# A helical minibinder for a Mucor NADH:ubiquinone oxidoreductase

## The starting design

The starting design is a three-helix, 68-residue minibinder that lays helix 1 against a Mucor NADH:ubiquinone oxidoreductase, or possibly one domain of it. All structures and binding outcomes here are computed, not measured.

Target: MPSAARNLWFRLIHNKVSSKVNVYKIFKLPDDLCVYCGYRETTIHMLFTCPANWDIWTNYFALLFVPLGPLDMSQVATDVLSLDLSSYCLLDSSFKVSTFEAVTCVITAIWRAKWCDHYDSVGFDNQFVMDRAMANLRRISSLNLLS

Starting design: NKEERRMLSMIVSMIVEMLIFQIERGILPASPDILESLREISRKLKRGEDPQELYRELIEVIQEIENQ

The predicted pose of the binder on its target:
């Protein structure tokens, strides 16, 4: 049932996907603030609405999805968190992935890059994030073609 | 349902990856037993075991980390 899946996804996202707000006591971080803009680093902020993410989401969607016009990252976050992805149509391309798989690739790449920057001070490079998301997307597409 | 199963698998995988990353870097202290439990959850995901069960296992490991 879609509502059961939505409830589980929502619960996991708000309670278990690591952002500084969710994990700073577990990991004994000094605070739960975003280093790029200073607001609290909630999951929604970390993955979607932080200004540091804007070019990544804009360019990724322009590359993969039927044009949507300017993105509203709060709306994108709402749609992803509620699993209402019907408005996001992939271009007829060589990639064999679902919309959820495509979105998860960029979410994972942003998440990993921000934690890497936190621990290794390597910077948050938008093109590097895009390259990681695309590499993972190609890997998933290849696996889906084999099955 | 298959879509829900794939989505939960991706969620559990993300959290396990984050925890392993931080433990391996020495930033999050955890016993070798905790690290192995996380790695076993990852292997079970790849074998296609029930993600709902693996979610429950992950919650127990997180509680162990919190209780250290």
């Amino acid at each position: 049932m879609p509502s059961a899946a939505r409830n589980l996804w929502f619960r996991l996202i708000h309670n278990k996907v690591s952002s500084k707000v969710n994990v700073y006591k577990i990991f004994k971080l000094p605070d739960d603030l975003c280093v790029y803009c200073g607001y609290r680093e909630t999951t929604i902020h970390m993955l979607f609405t932080c200004p540091a993410n804007w070019d990544i989401w804009t360019n990724y969607f322009a590359l993969l999805f039927v044009p949507l016009g300017p993105l509203d990252m709060s709306q994108v976050a709402t749609d992803v968190l509620s699993l209402d992805l019907s408005s996001y149509c992939l271009l007829d391309s060589s990639f064999k992935v679902s919309t959820f798989e495509a979105v998860t690739c960029v979410i994972t790449a942003i998440w990993r890059a921000k934690w890497c920057d936190h621990y290794d001070s390597v910077g948050f490079d938008n093109q590097f994030v895009m390259d990681r998301a695309m590499a993972n997307l190609r890997r998933i597409s290849s696996l889906n073609l084999l099955s | 349902n298959k879509e829900e199963r794939r989505m939960l698998s991706m969620i559990v995988s993300m959290i396990v990856e984050m925890l392993i990353f931080q433990i391996e870097r020495g930033i999050l202290p955890a016993s070798p037993d905790i690290l192995e439990s996380l790695r076993e959850i990852s292997r079970k995901l790849k074998r296609g075991e029930d993600p709902q069960e693996l979610y429950r296992e992950l919650i127990e490991v997180i509680q162990e980390i919190e209780n250290q």

Binder M7, M10 and I11 cover a nonpolar patch formed by target W9, F100 and T104. Further along, binder M18 meets target W111, F21 meets W115 and C116, and I27, in the following loop, meets Y119. Binder R6, E17 and R25 form salt bridges with target E101, R112 and D120, respectively. Each variant is built on and compared with the working design, the best so far. Replacement positions always refer to the binder.

## The C-terminal part of helix 1

From what the model says, M to R at position 7, F to Y at 21 and Q to V at 22 together likely diminish binding. The variant has no reliable placement on the target. A charge beside target F100 or a hydroxyl near W115 and C116 could disturb nonpolar packing, while Q22 had no stable contact to lose.

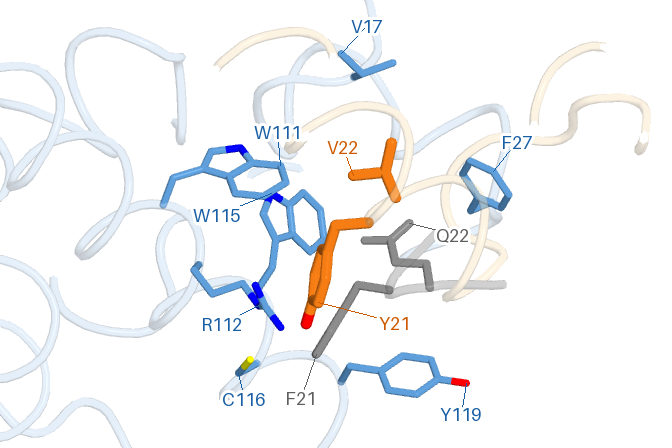
F to Y at 21 and Q to V at 22 near target W111, W115 and Y119, with old side chains gray, new ones orange and target residues blue. These views use one predicted model apiece and draw its polar contacts as dashes; only those that persist from model to model count as bonds in the text.

With M to F at position 18, F to M at 21 and Q to F at 52, the binder is expected to bind less tightly. Its placement is uncertain. Swapping the flexible chain and the ring may spoil the fit against target W111, W115 and C116. Position 52, in helix 3, had no lasting contact.

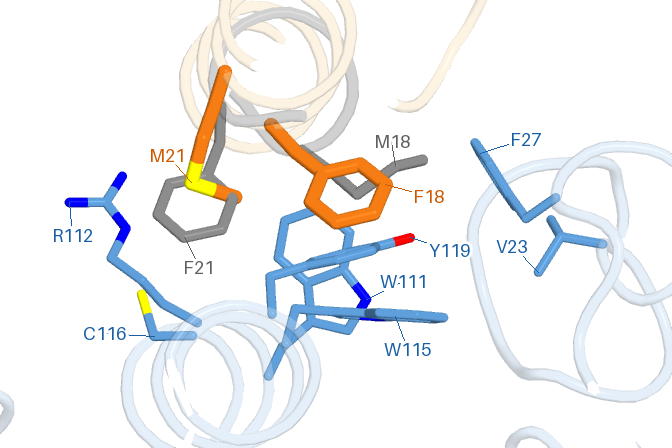
M to F at 18 and F to M at 21 near target W111, W115 and C116.

For R to A at position 25, Y to N at 55 and I to L at 65, predicted affinity declines, and no dependable complex emerges. Alanine cannot keep the salt bridge to target D120. The other replacements lie in helix 3, without steady target contacts, and could affect the binder's fold.

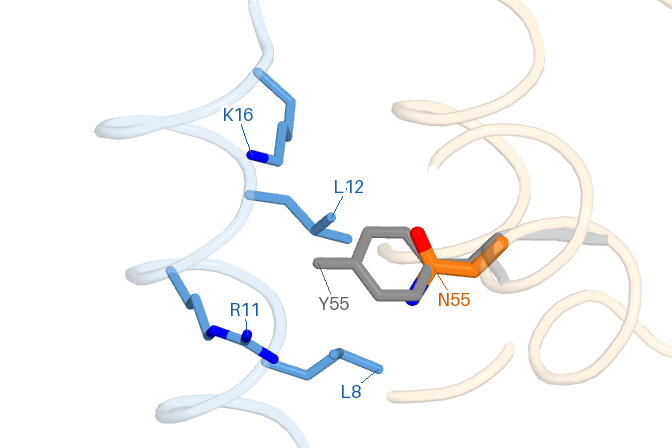
Y to N at 55 near target L8, R11 and L12, with the variant laid onto the earlier pose.

## The ends of helix 1 and the adjoining loop

The model suggests that S to R at position 9, R to K at 25 and I to D at 59 greatly enhance binding. Where serine had no regular partner, R9 forms a salt bridge with target E101, packs against L143 and hydrogen-bonds to N144. Binder K25 keeps the bridge to target D120, and D59 stays off the interface. Binder E4 also gains the backbone of target A4, and binder K46 reaches target R139. The long, charged R9 is the likeliest contributor, though it is not tested alone. All three replacements enter the working design.

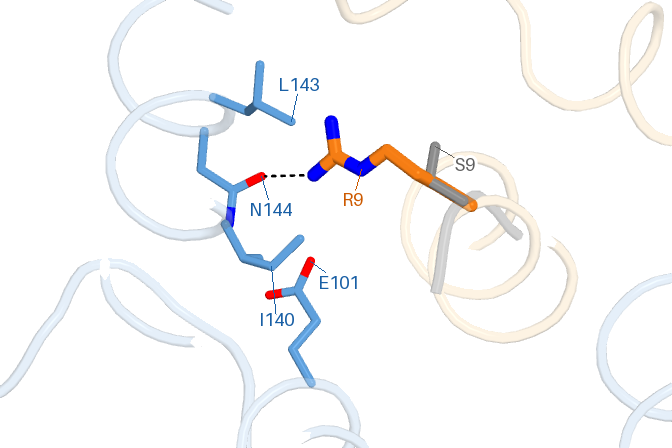
S to R at 9 near target E101, L143 and N144, with the old binder laid onto the new pose.

With R to A at position 9, K to Q at 25 and I to V at 27, binding is expected to be far weaker. The model finds no settled arrangement. The replacements remove the charges facing target E101 and D120, which may leave both ends of the helix poorly anchored, and shorten the side chain against target F27 and Y119.

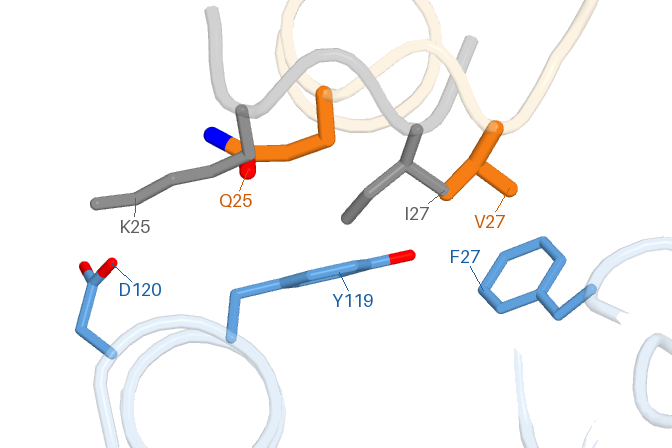
I to V at 27 and K to Q at 25 near target F27, Y119 and D120.

For I to E at position 15 and I to G at 27, predicted affinity improves. E15 gives up target L8, keeps L12 and adds a salt bridge to K16. G27 only grazes target F27 and Y119, but binder F21 and K25 now pack against Y119, and Q22 hydrogen-bonds to it instead of target S18. Either the new charge pair or the room freed around Y119 could explain the gain. Both replacements are carried forward.

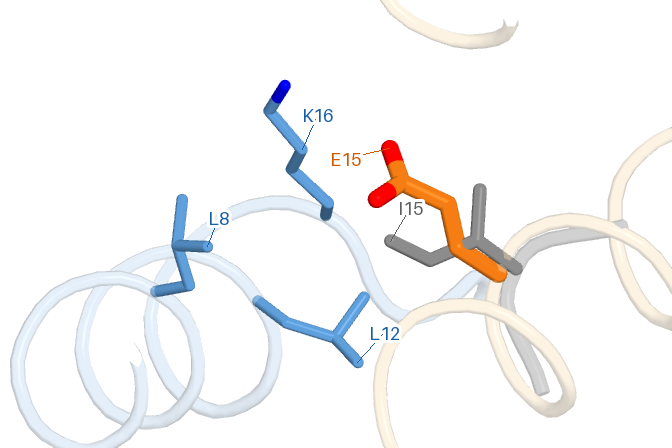
I to E at 15 near target L8, L12 and K16.

By the model's account, E to A at position 4, K to E at 25 and G to R at 27 likely diminish binding sharply. No trustworthy pose results. E4 had hydrogen-bonded to the backbone of target A4 and A5, which an alanine side chain cannot do. E25 would face a like charge in target D120, and R27 returns bulk to the loop.

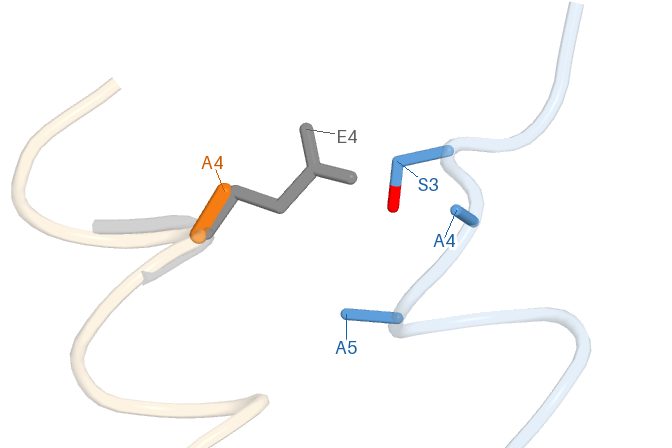
E to A at 4 near target S3, A4 and A5, with the variant laid onto the earlier pose.

With R to Y at position 6 and R to I at 9, the binder is expected to bind much less tightly. Both arginines had engaged target E101 and N144, and neither new residue holds a steady contact. This polar site appears to need positive charge and hydrogen-bond donors. The bridge from binder E15 to target K16 also disappears, although binder E66 picks up that lysine.

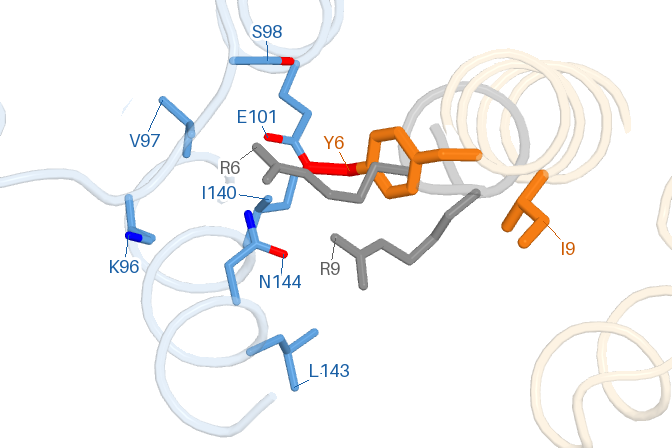
R to Y at 6 and R to I at 9 near target E101, L143 and N144.

## The central face of helix 1

For F to I at position 21 and Y to F at 55, predicted affinity falls steeply. The F21 ring spans target W111, R112, W115, C116 and Y119, whereas I21 reaches only W111 and R112. Position 55 rests on target L8 either way, so the loss of the broad ring is the more plausible cause.

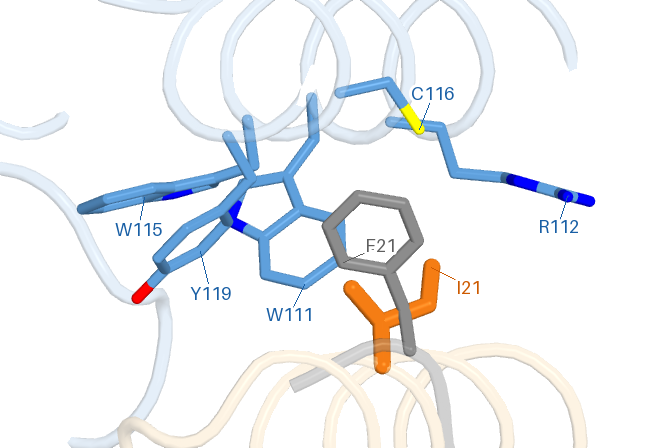
F to I at 21 near target W111, R112, W115, C116 and Y119.

In the model, E to Y at position 17, F to L at 21 and K to N at 25 likely weaken binding greatly. The binder cannot be placed with confidence. The variant gives up the acid paired with target R112 and R132, the ring against W115 and the charge facing D120, any of which could matter.

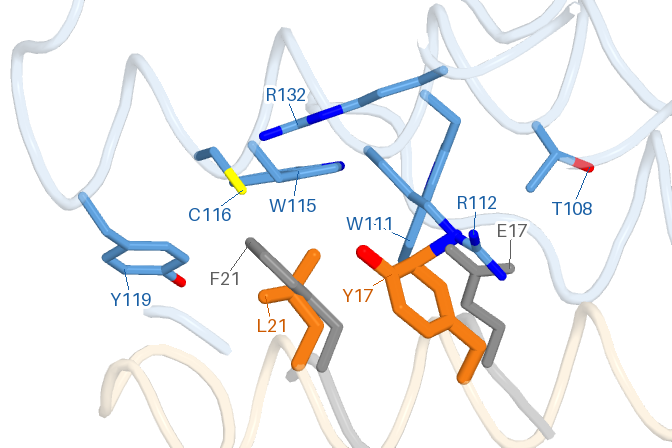
F to L at 21 and E to Y at 17 near target R112, W115 and R132.

With M to L at position 10, I to W at 11 and K to H at 46, much looser binding is expected. L10 retains target F100, E101 and T104 but no longer reaches I140, and H46, in helix 2, loses target R139. W11 adds target L12 to its neighbors, yet its bulk may shift the helix, since binder E4 loses its hydrogen bond to target A4.

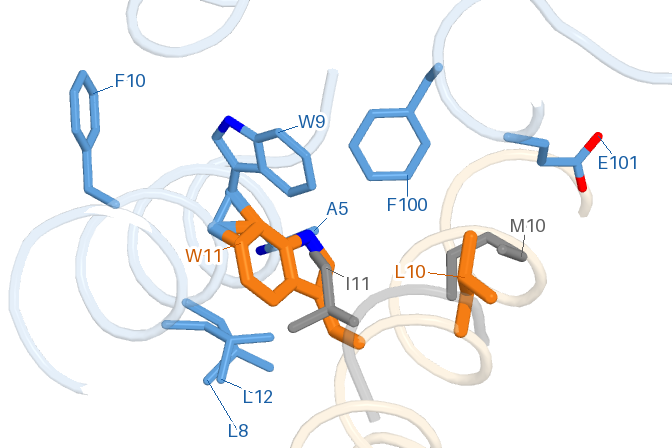
I to W at 11 and M to L at 10 near target W9, L12 and F100.

For M to A at position 7 and M to W at 18, predicted affinity drops markedly. A7 still touches target F100 and gains M1, but loses A5 and L83. W18 meets the same target V17 and W111 as methionine, so its size brings no new partner. Binder M10 also leaves target F100, suggesting a poorer seat for the helix.

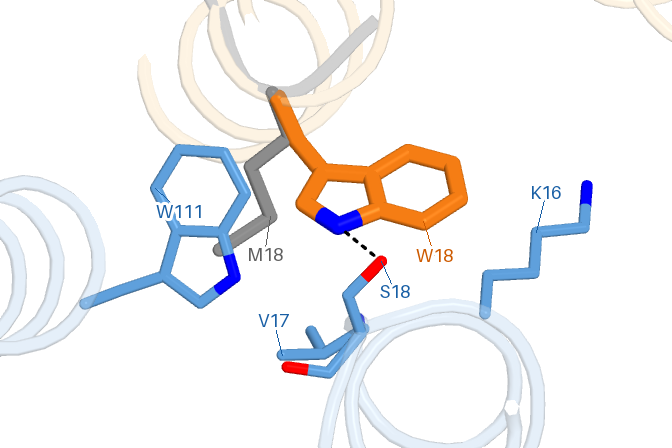
M to W at 18 near target V17 and W111.

The model indicates that I to N at position 11 and M to L at 14 likely reduce binding substantially. N11 hydrogen-bonds to the backbone of target A5 but places a polar amide among L8, W9, L12 and F100. L14 trades target L12, T104 and I107 for T108, perhaps because branched leucine lacks methionine's reach.

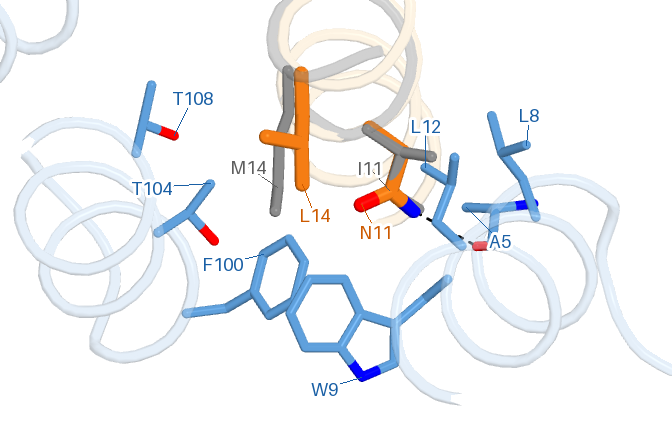
I to N at 11 and M to L at 14 near target W9, L12, T104 and T108.

With M to D at position 14, G to D at 27 and L to V at 45, the binder is expected to bind far less tightly. Its position is unresolved. Burying a carboxylate where M14 met target L12 and I107 is probably costly. Positions 27 and 45 had only glancing contacts.

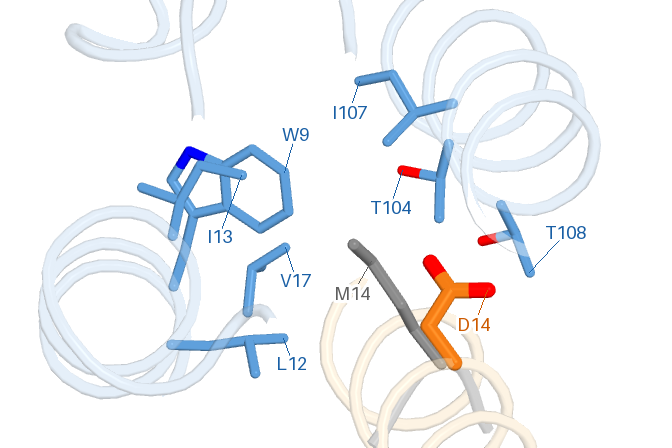
M to D at 14 near target L12, T104 and I107, with the variant laid onto the earlier pose.

For R to W at position 6, I to M at 11 and G to L at 48, predicted affinity shows a large decline, with no credible docking. Tryptophan cannot replace the salt bridge to target E101. M11 stays nonpolar but changes shape beside target W9, and L48 adds bulk to a loop that only brushed target L143.

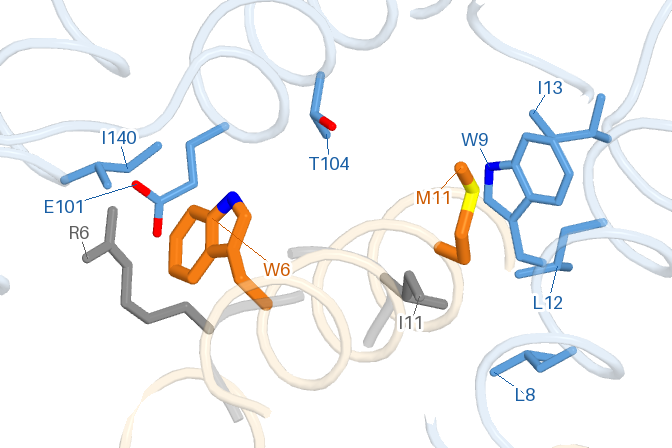
I to M at 11 and R to W at 6 near target W9 and E101.

## The flanks of helix 1 and nearby helix 2

According to the model, R to K at position 9, E to L at 17 and K to Y at 46 likely diminish binding. K9 keeps its charge but loses target E101 and N144, hinting that arginine's reach and guanidinium group matter. L17 still meets target T108 but forfeits the bridges to R112 and R132. Y46 leaves target R139 and merely skims L143.

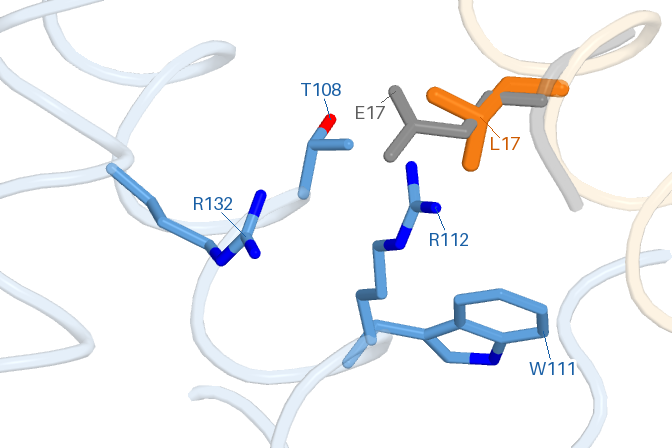
E to L at 17 near target T108, R112 and R132.

With I to V at position 11, Q to M at 22 and K to Y at 46, the binder is expected to bind about as tightly. V11 loses target A5 but keeps L8, W9 and F100. M22 exchanges the hydrogen bond to target Y119 for packing against W115, and Y46 maintains contact with target R139. The replacements seem tolerated together, though gains and losses may cancel, and they are not carried forward.

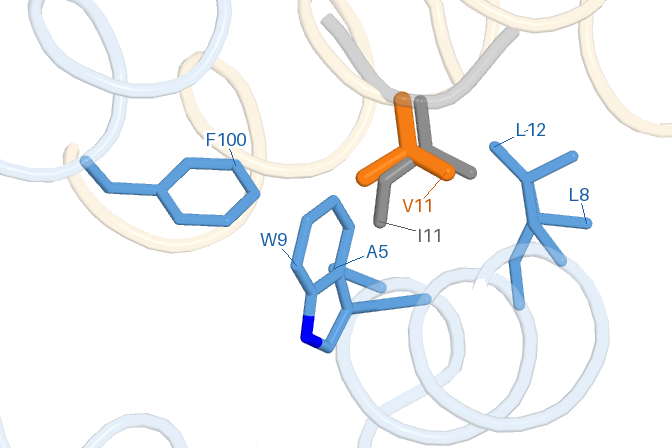
I to V at 11 near target L8, W9 and F100.

For E to W at position 17, F to L at 21 and L to D at 45, predicted affinity falls far below the working design's. W17 abandons the salt bridges and lies against target W111, R112, W115 and C116, previously covered by binder F21, while L21 retains only target Y119. The relocated ring apparently does not make up for the charge pairs. D45 scarcely reaches target R139.

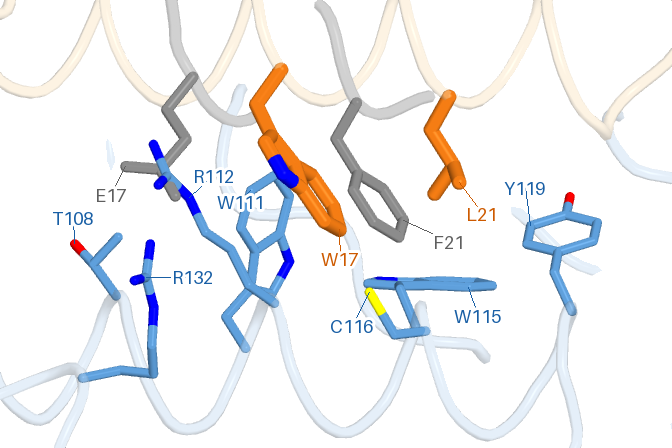
E to W at 17 and F to L at 21 near target R112, W115 and R132.

## The complete interface

The best design overall carries S to R at position 9, I to E at 15, R to K at 25, I to G at 27 and I to D at 59. It is predicted to bind far better than the starting design, with a confidently modelled interface.

Final design: NKEERRMLRMIVSMEVEMLIFQIEKGGLPASPDILESLREISRKLKRGEDPQELYRELDEVIQEIENQ

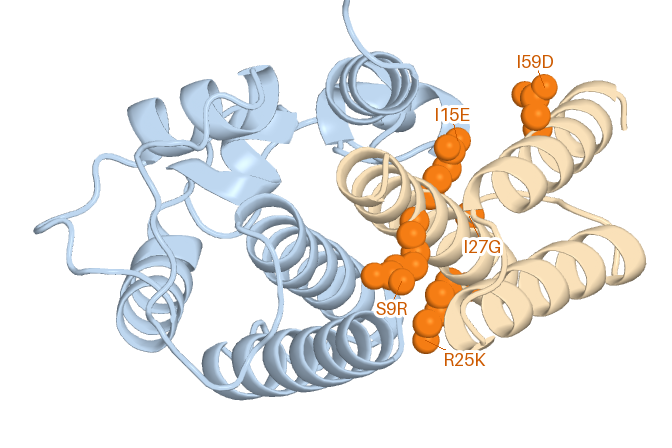
The whole final complex, with the target pale blue, the binder pale orange and side chains that differ from the start as orange spheres.

## What the target wants

The predictions favor a helix with a nonpolar face bordered by matched charges, although grouped replacements leave each position's role an inference. The face uses flexible methionines at binder positions 7, 10, 14 and 18, a compact branched residue at 11 against target W9 and F100, and phenylalanine at 21 across target W111, W115 and Y119.

Around it, the model favors arginines at binder positions 6 and 9 for target E101 and N144, glutamate at 15 for K16, glutamate at 17 for R112 and R132, and a positive residue at 25 for D120. Binder E4 holds the target's N-terminal backbone, and glycine suits position 27, while positions 22 and 46 appear more permissive.

The predictions argue against removing or reversing these charges, putting polar groups into the nonpolar face, crowding positions 11 or 18 with tryptophan, and giving up the phenylalanine at 21.